# Changing an antibody Fv against acyl carrier protein

The target was acyl carrier protein from Flavobacterium: MNKQETIQELKAIVKPYILNQEAFDSLTEDTDFINDLKINSANLVDVILDIEEKYNILIDNESMERMINVKAAMAIIETKLAEKSSESPEK

The starting Fv, numbered sequentially along each chain, was: VH: QVQLVQSGAEVKKPGASVKVSCKASGYDITDYRMGWFRQAPGQGLEWIGDIDQRDDETNYNEIFKGKATMTADTSTNTAYMELSSLRSEDTAVYYCSRLSFGLSWDYWGQGTLVTVSS VL: DIQMTQRPDSLSASVGDRVTMSCKSSQSLPGLSRRSNPLTWYQQKPGQPPKLLIYWAERRLSGVPDRFSGSGSGTDFTFTISSLQPEDIATYYCQNFDADLWTFGQGTKVEIK

Computed backbone of the complex, before any changes:
Amino acid sequence: MNKQETIQELKAIVKPYILNQEAFDSLTEDTDFINDLKINSANLVDVILDIEEKYNILIDNESMERMINVKAAMAIIETKLAEKSSESPEK
Amino acid sequence: QVQLVQSGAEVKKPGASVKVSCKASGYDITDYRMGWFRQAPGQGLEWIGDIDQRDDETNYNEIFKGKATMTADTSTNTAYMELSSLRSEDTAVYYCSRLSFGLSWDYWGQGTLVTVSS
Amino acid sequence: DIQMTQRPDSLSASVGDRVTMSCKSSQSLPGLSRRSNPLTWYQQKPGQPPKLLIYWAERRLSGVPDRFSGSGSGTDFTFTISSLQPEDIATYYCQNFDADLWTFGQGTKVEIK
Repeated sequence: MNKQETIQELKAIVKPYILNQEAFDSLTEDTDFINDLKINSANLVDVILDIEEKYNILIDNESMERMINVKAAMAIIETKLAEKSSESPEK
Repeated sequence: QVQLVQSGAEVKKPGASVKVSCKASGYDITDYRMGWFRQAPGQGLEWIGDIDQRDDETNYNEIFKGKATMTADTSTNTAYMELSSLRSEDTAVYYCSRLSFGLSWDYWGQGTLVTVSS
Repeated sequence: DIQMTQRPDSLSASVGDRVTMSCKSSQSLPGLSRRSNPLTWYQQKPGQPPKLLIYWAERRLSGVPDRFSGSGSGTDFTFTISSLQPEDIATYYCQNFDADLWTFGQGTKVEIK
């Protein structure tokens, strides 16, 4: 997974929901969705659903609770993509 | 381990005010909105309002506007709800609850019985 | 302004029975504030606070037994207990979120015969 490409994709996903433009403009993998970007926790659902749709993955509630910053989101995406690849889906 | 511990039962006279506290442990209250709910004896659940403790941004059920006031003290990890001008129909158990990232109330306080009687 | 109506108001069943109850909204839930369906199911045992079981209509919270399930969309939602256990005696509530409003159904009380 390309780290910089994923960061740009996540930046685009969160953009409609941010309330802190300065933190958004300087977004890094350590940027916190709630405390830095000021995303309303209710709107974090839309972010999660956008991620699921973008990467065609399922993010369970335990993963949701760990998804506090960009780095965590990237790690969850990588884990869920790896799980999907190992499940030998039927064509 | 997430836990919400509420203040004890209160008995009030009509016209008084009550302030219920909700102390969180196992997480920082600035990470999740806190909601407040009412359940009158033998009745269902009623949403009062919720608060973002970072900036005190609030949403109130219209019927509680002007009656309920939600606040928080982030230094003590505690949320508060104050009800003013109490009437006998305000007798109920009052709950606090945390809003999960899944738009559901995942952890609840034990409840605070407020009894309003003359 | 959306009202949530649960059916039945109460039911009585034997241990091991399949139990089904419904939750109906007064108008179609647009689902998502953008794309999520915030229809949630709670269990409340006597003298206890509510306990979250199902979120987004059908997703089970971690640690919730798999005998509990939810389904539905639009205006009609169903909650099922596949094999009723004695500890499942409770009132079950559905709950909706729309336009910053949280609305509960009146509850379905489940008892053991």

Every structure and binding effect here was predicted, and none was measured.

## Light CDR1 and the heavy-chain loops

The first variant carried light p.Ser33Arg and p.Arg34Tyr, and its predicted affinity sank below that of the start. Light Ser33 had hydrogen-bonded to target Asp46, while light Arg34 had reached target Tyr17 and formed a salt bridge with Asp50. The variant could not be placed reliably, so what became of those contacts was unclear.

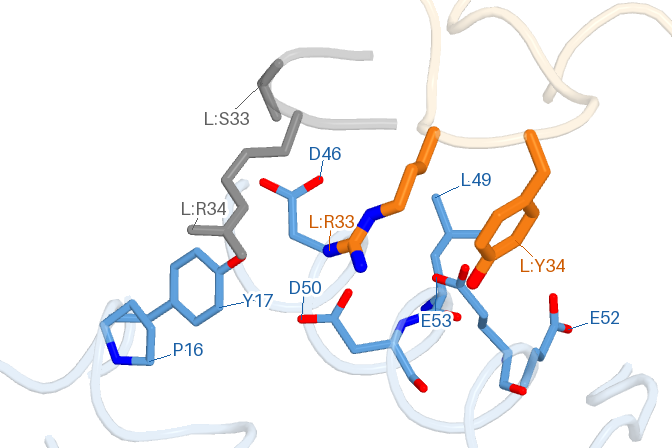
Light p.Ser33Arg and p.Arg34Tyr, overlaid on the earlier pose near target Tyr17, Asp46 and Asp50, with old side chains gray, new ones orange and target residues blue. Dashes in these pictures mark polar contacts in a single prediction; the discussion ignores those that don't recur across predictions.

In the presence of heavy p.Leu99Ile and p.Ser100Phe, modelled binding appeared about the same. Both original residues had only grazed the target. The new ring rested against target Asn61, and heavy Phe101 traded target Ile34 for Ile48, with no evident net benefit.

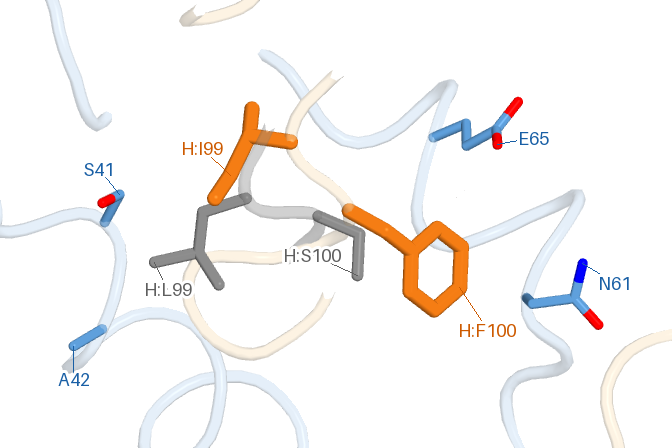
Heavy p.Leu99Ile and p.Ser100Phe, with target Ser41, Asn61 and Glu65.

Swapping in light p.Arg34His left an about equally good binder, by prediction. Histidine kept none of the arginine's contacts with target Tyr17, Asp46 and Asp50, which suggested they were dispensable. An exposed salt bridge often earns little, because water already satisfies both charges.

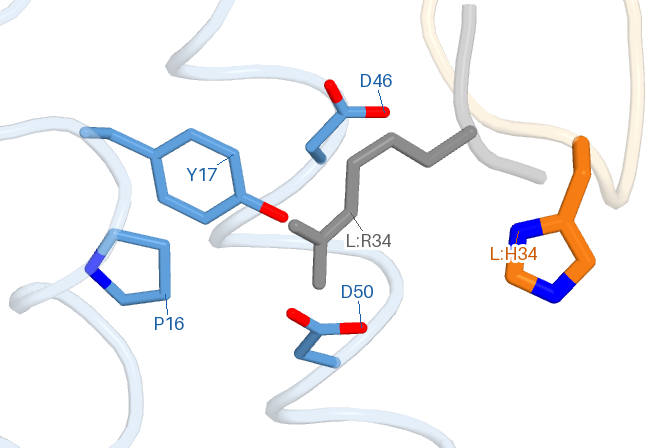
Light p.Arg34His, with target Tyr17, Asp46 and Asp50.

Heavy p.Thr30Gly against the starting design was a predicted tie. The threonine had merely brushed target Ile34 and Asn35, so there was probably little to lose.

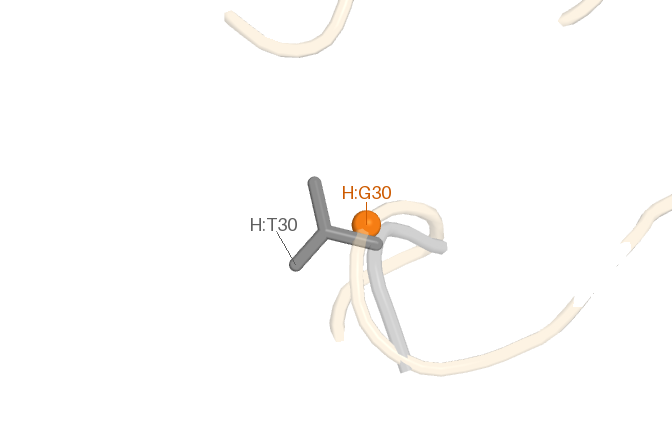
Heavy p.Thr30Gly, with the old binder overlaid on the new pose and no target residue close enough to draw.

## Heavy CDR3 and the CDR2 regions

With heavy p.Ser100Thr and light p.Arg59Phe, computed affinity fell below that of the start. Light Arg59 had formed a salt bridge with target Glu52, which phenylalanine cannot do. That was a plausible cause, but two changes and no trustworthy pose left the matter open.

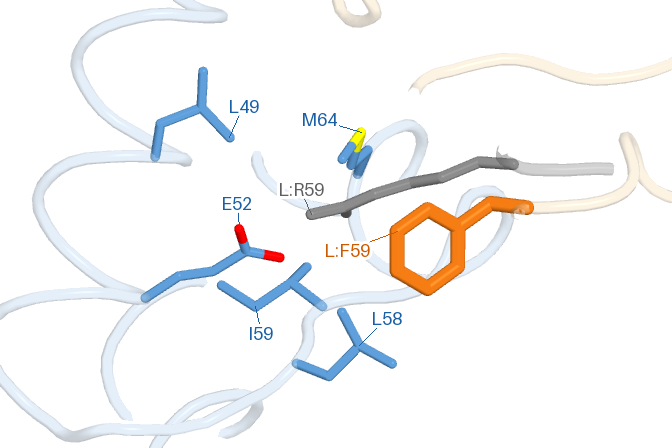
Light p.Arg59Phe, with target Leu49, Glu52 and Leu58.

With heavy p.Arg98Ile alone, predicted binding appeared diminished. The arginine had paired with target Glu65, which also lay near the negatively charged heavy Asp106. No dependable pose emerged, but removing the positive charge probably cost an attraction and left a repulsion unbalanced.

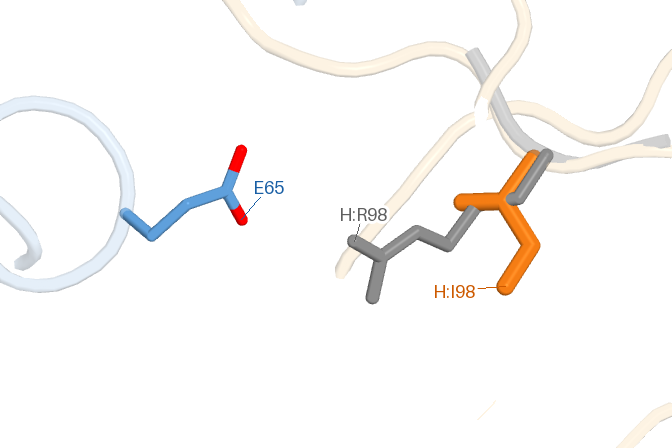
Heavy p.Arg98Ile, overlaid on the earlier pose beside target Glu65.

Introducing heavy p.Ser100Arg and p.Leu103Ile was predicted to leave a weaker binder. Heavy Leu103 had lain against target Ala42 and Val45, and isoleucine, which branches nearer the backbone, may have fitted that helix less well. The bulky arginine could equally have been responsible, and the pose was too uncertain to tell.

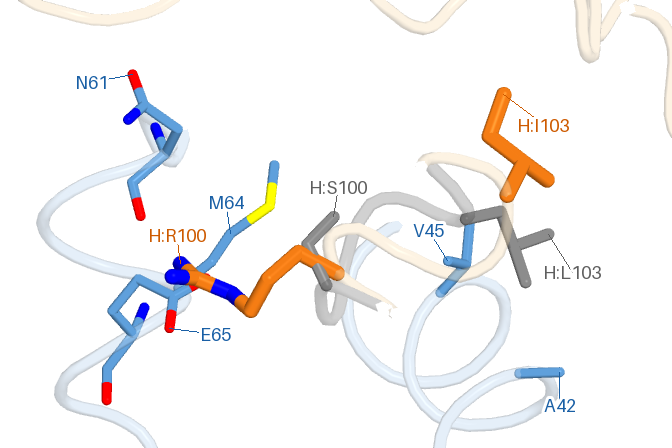
Heavy p.Ser100Arg and p.Leu103Ile, overlaid on the earlier pose near target Ala42, Val45 and Glu65.

Setting heavy p.Asp52Tyr and p.Phe101Ile against the start gave a large predicted advantage to the variant, which became the best design so far. Heavy Phe101 had spread across target Ile34, Ser41, Leu44, Met64 and Glu65. The smaller isoleucine kept the last two and added a hydrogen bond from its backbone to target Glu65, perhaps because the loop could settle better.

Heavy Tyr52 only skimmed target Ile34, though shedding a negative charge may have helped against this acidic partner. Neither change was tried alone, so the credit could not be divided. Meanwhile, light Arg34 lost its bonds to target Tyr17 and Asp50, again suggesting that they mattered little.

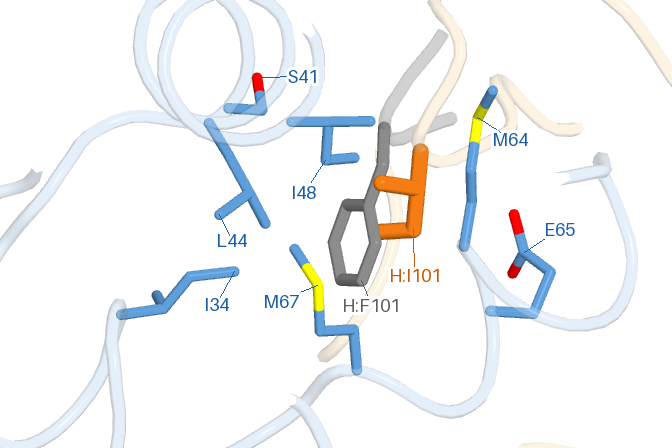
Heavy p.Phe101Ile, with target Ile34, Leu44, Met64 and Glu65.

The light p.Tyr55Asp variant's predicted affinity sank far below that of the best design so far. This framework tyrosine had covered target Asn61 and Met64 and hydrogen-bonded to the Asn61 backbone. The variant had no reliable placement, but aspartate presumably removed that cover while bringing negative charge toward an acidic surface.

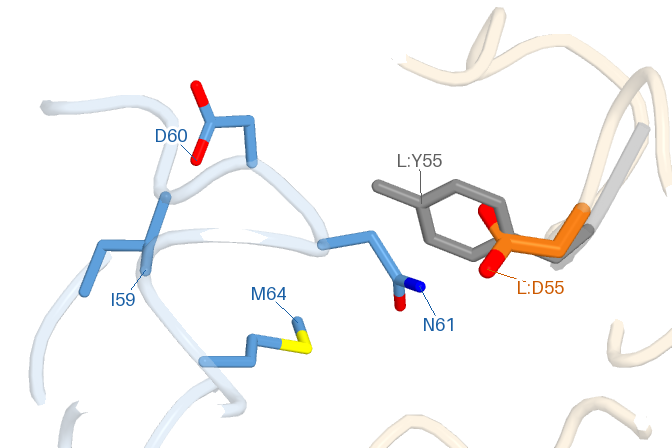
Light p.Tyr55Asp, with target Asp60, Asn61 and Met64.

## Light CDR1 and the surrounding contacts

In the presence of light p.Arg35Asp and p.Leu61Gln, computed binding appeared diminished. Light Arg35 had been only loosely engaged in the best design so far, and aspartate found no lasting partner. Light Gln61 gained a hydrogen bond to target Asn61, but light Ser62 lost its bonds to that residue, and light Tyr55 left target Met64. The new bond apparently did not repay the losses.

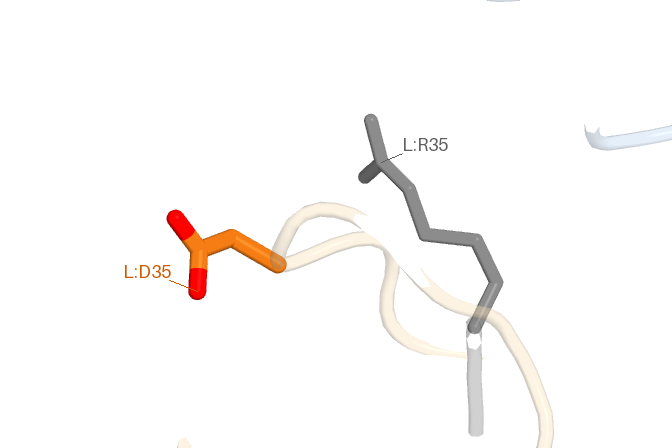
Light p.Arg35Asp, with the old binder overlaid on the new pose and no target residue within drawing range.

Swapping in light p.Ser36Ile gave a stronger predicted binder, and the change was carried forward. Serine had made no stable contact, whereas isoleucine reached target Val45 and Leu49. Those residues form a nonpolar strip along one helix, and burying it probably supplied the gain.

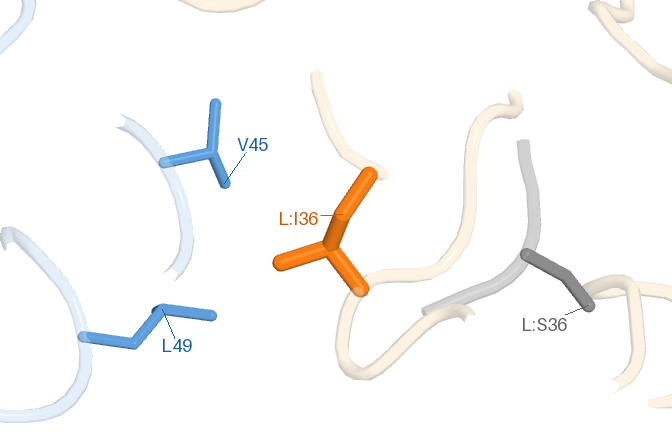
Light p.Ser36Ile near target Val45 and Leu49, with the old binder overlaid on the new pose.

Heavy p.Ile101Leu with light p.Arg35Asp, against the best design so far, came out at a large predicted disadvantage. Leucine kept the backbone bond to target Glu65 but lost Met64. Light Arg35 had by then engaged target Asp46, Leu49 and Asp50; aspartate lost all of that and was probably repelled by the acids. Light Ile36 also slipped off target Val45. Either change could have contributed.

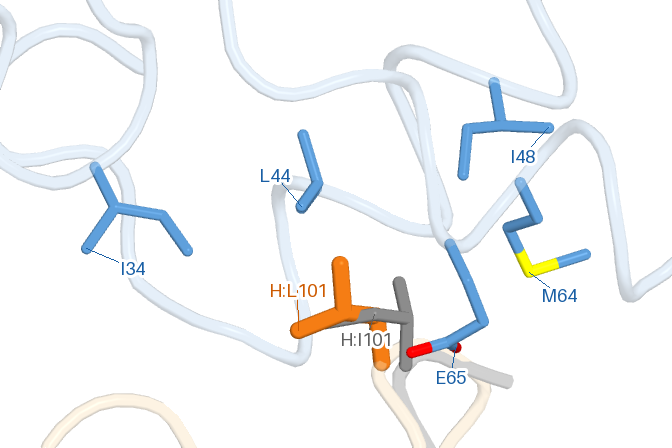
Heavy p.Ile101Leu, with target Leu44, Met64 and Glu65.

For heavy p.Arg54Phe with light p.Ile36Arg, expected affinity dropped far below that of the best design so far. Phenylalanine exchanged a hydrogen bond to target Asn35 for contact with target Leu19 and Lys38, and light Arg36 formed a salt bridge with target Glu52. But the pose shifted, and heavy Tyr32 and Ile101 lost their hydrogen bonds to target Glu65. The new contacts seemed to come at the expense of more valuable ones.

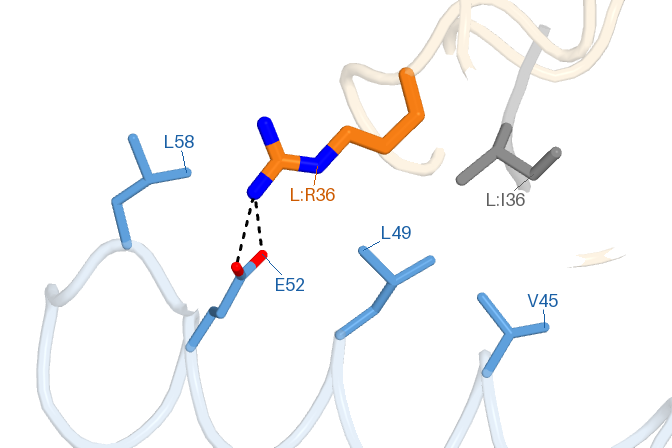
Light p.Ile36Arg, with target Val45, Leu49 and Glu52.

With heavy p.Ser100Phe and light p.Ile36Phe present, modelled binding appeared greatly diminished. Light Phe36 still touched target Val45 and Leu49, and heavy Phe100 met target Asn61, Met64 and Glu65. However, heavy Ile101 lost its hold on target Glu65, and heavy Leu103 left target Val45. One or both rings may have crowded their neighbours out, although heavy Phe100 had been tolerated in an earlier setting.

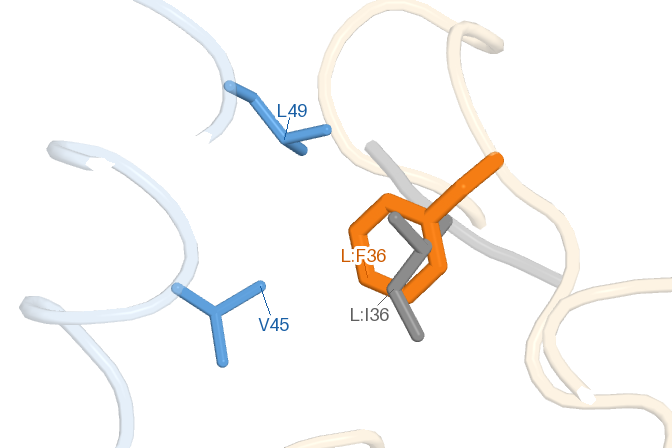
Light p.Ile36Phe, with target Val45 and Leu49.

Putting in light p.Pro38Leu left a binder predicted to be stronger, and it became the best design so far. Neither residue made steady contact with the target. Elsewhere, light Arg34 gained a hydrogen bond to the backbone of target Ala42, while light Ile36 lost target Val45. The contacts did not clearly explain the gain; replacing a rigid proline may have let the loop resettle.

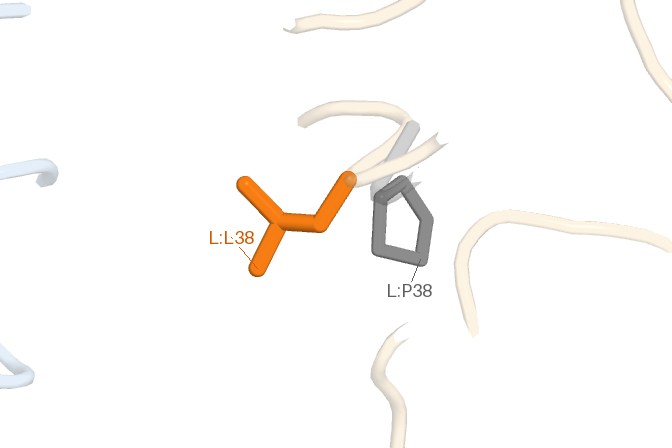
Light p.Pro38Leu, with no target residue near enough to draw.

## Polar contacts on both chains

Heavy p.Arg54Tyr against the best design so far left the predicted advantage with the existing design. Tyrosine found nothing to replace the arginine's hydrogen bond to target Asn35, and light Arg34 lost its bond to target Ala42. Arginine's flexible reach and positive charge probably suited this target loop better than a ring.

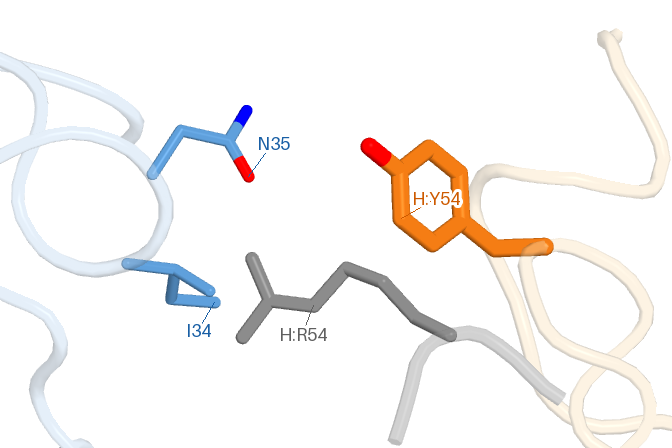
Heavy p.Arg54Tyr, with target Ile34 and Asn35.

The light p.Arg35Tyr variant's computed affinity fell below that of the best design so far. On the target, the arginine had formed salt bridges with Asp50 and Glu53, hydrogen-bonded to Tyr17 and the Asp46 backbone, and lain along Leu49. Tyrosine held none of these, and new contacts from heavy Leu103 and light Ser33 evidently did not compensate.

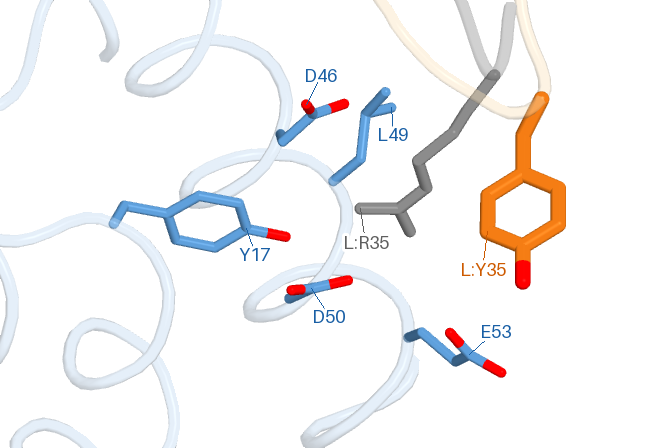
Light p.Arg35Tyr, with target Tyr17, Asp46, Leu49, Asp50 and Glu53.

In the presence of light p.Arg59Leu and p.Ser62Tyr, predicted binding appeared sharply diminished. Leucine could not preserve the salt bridge to target Glu52, and tyrosine may have been too large where serine had bonded to target Asn61. No convincing pose was available to separate these explanations.

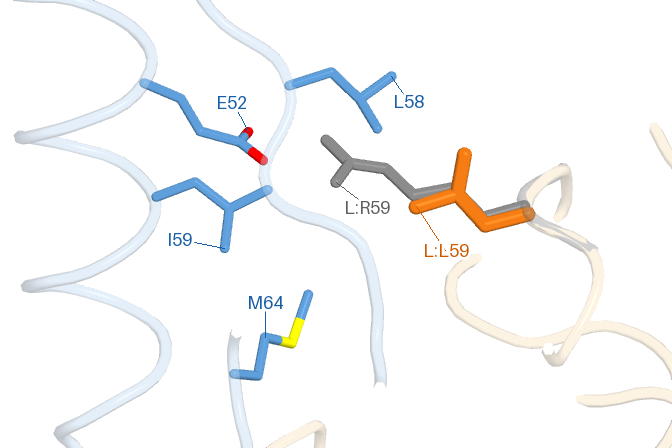
Light p.Arg59Leu, overlaid on the earlier pose near target Glu52, Leu58 and Met64.

## The whole interface

The best design overall carried heavy p.Asp52Tyr and p.Phe101Ile with light p.Ser36Ile and p.Pro38Leu, and was predicted to bind far better than the start: VH: QVQLVQSGAEVKKPGASVKVSCKASGYDITDYRMGWFRQAPGQGLEWIGDIYQRDDETNYNEIFKGKATMTADTSTNTAYMELSSLRSEDTAVYYCSRLSIGLSWDYWGQGTLVTVSS VL: DIQMTQRPDSLSASVGDRVTMSCKSSQSLPGLSRRINLLTWYQQKPGQPPKLLIYWAERRLSGVPDRFSGSGSGTDFTFTISSLQPEDIATYYCQNFDADLWTFGQGTKVEIK

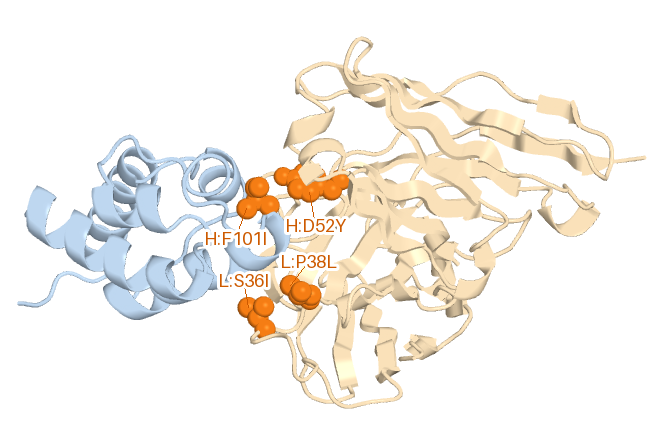
The final complex, with the target pale blue, the binder pale orange and the changed side chains as orange spheres.

So what did this target want? The predictions favored medium-sized aliphatic side chains over its nonpolar patches: heavy Ile101 on target Leu44 and Met64, heavy Leu103 on target Ala42 and Val45, and light Ile36 on target Leu49, which the unchanged light Trp56 also covered. Heavy Ile101 arrived together with heavy Tyr52, while light Leu38 seemed to help indirectly.

Around those patches, the predictions favored arginines: heavy Arg98 at target Glu65, light Arg35 at target Asp50 and Glu53, heavy Arg54 at target Asn35 and, less certainly, light Arg59 at target Glu52. They also favored keeping light Tyr55, and probably the small light Ser62, against target Asn61.

They argued against adding negative charge near the target's acids, replacing those arginines with uncharged residues, and gaining new contacts at the cost of the hydrogen bonds to target Glu65.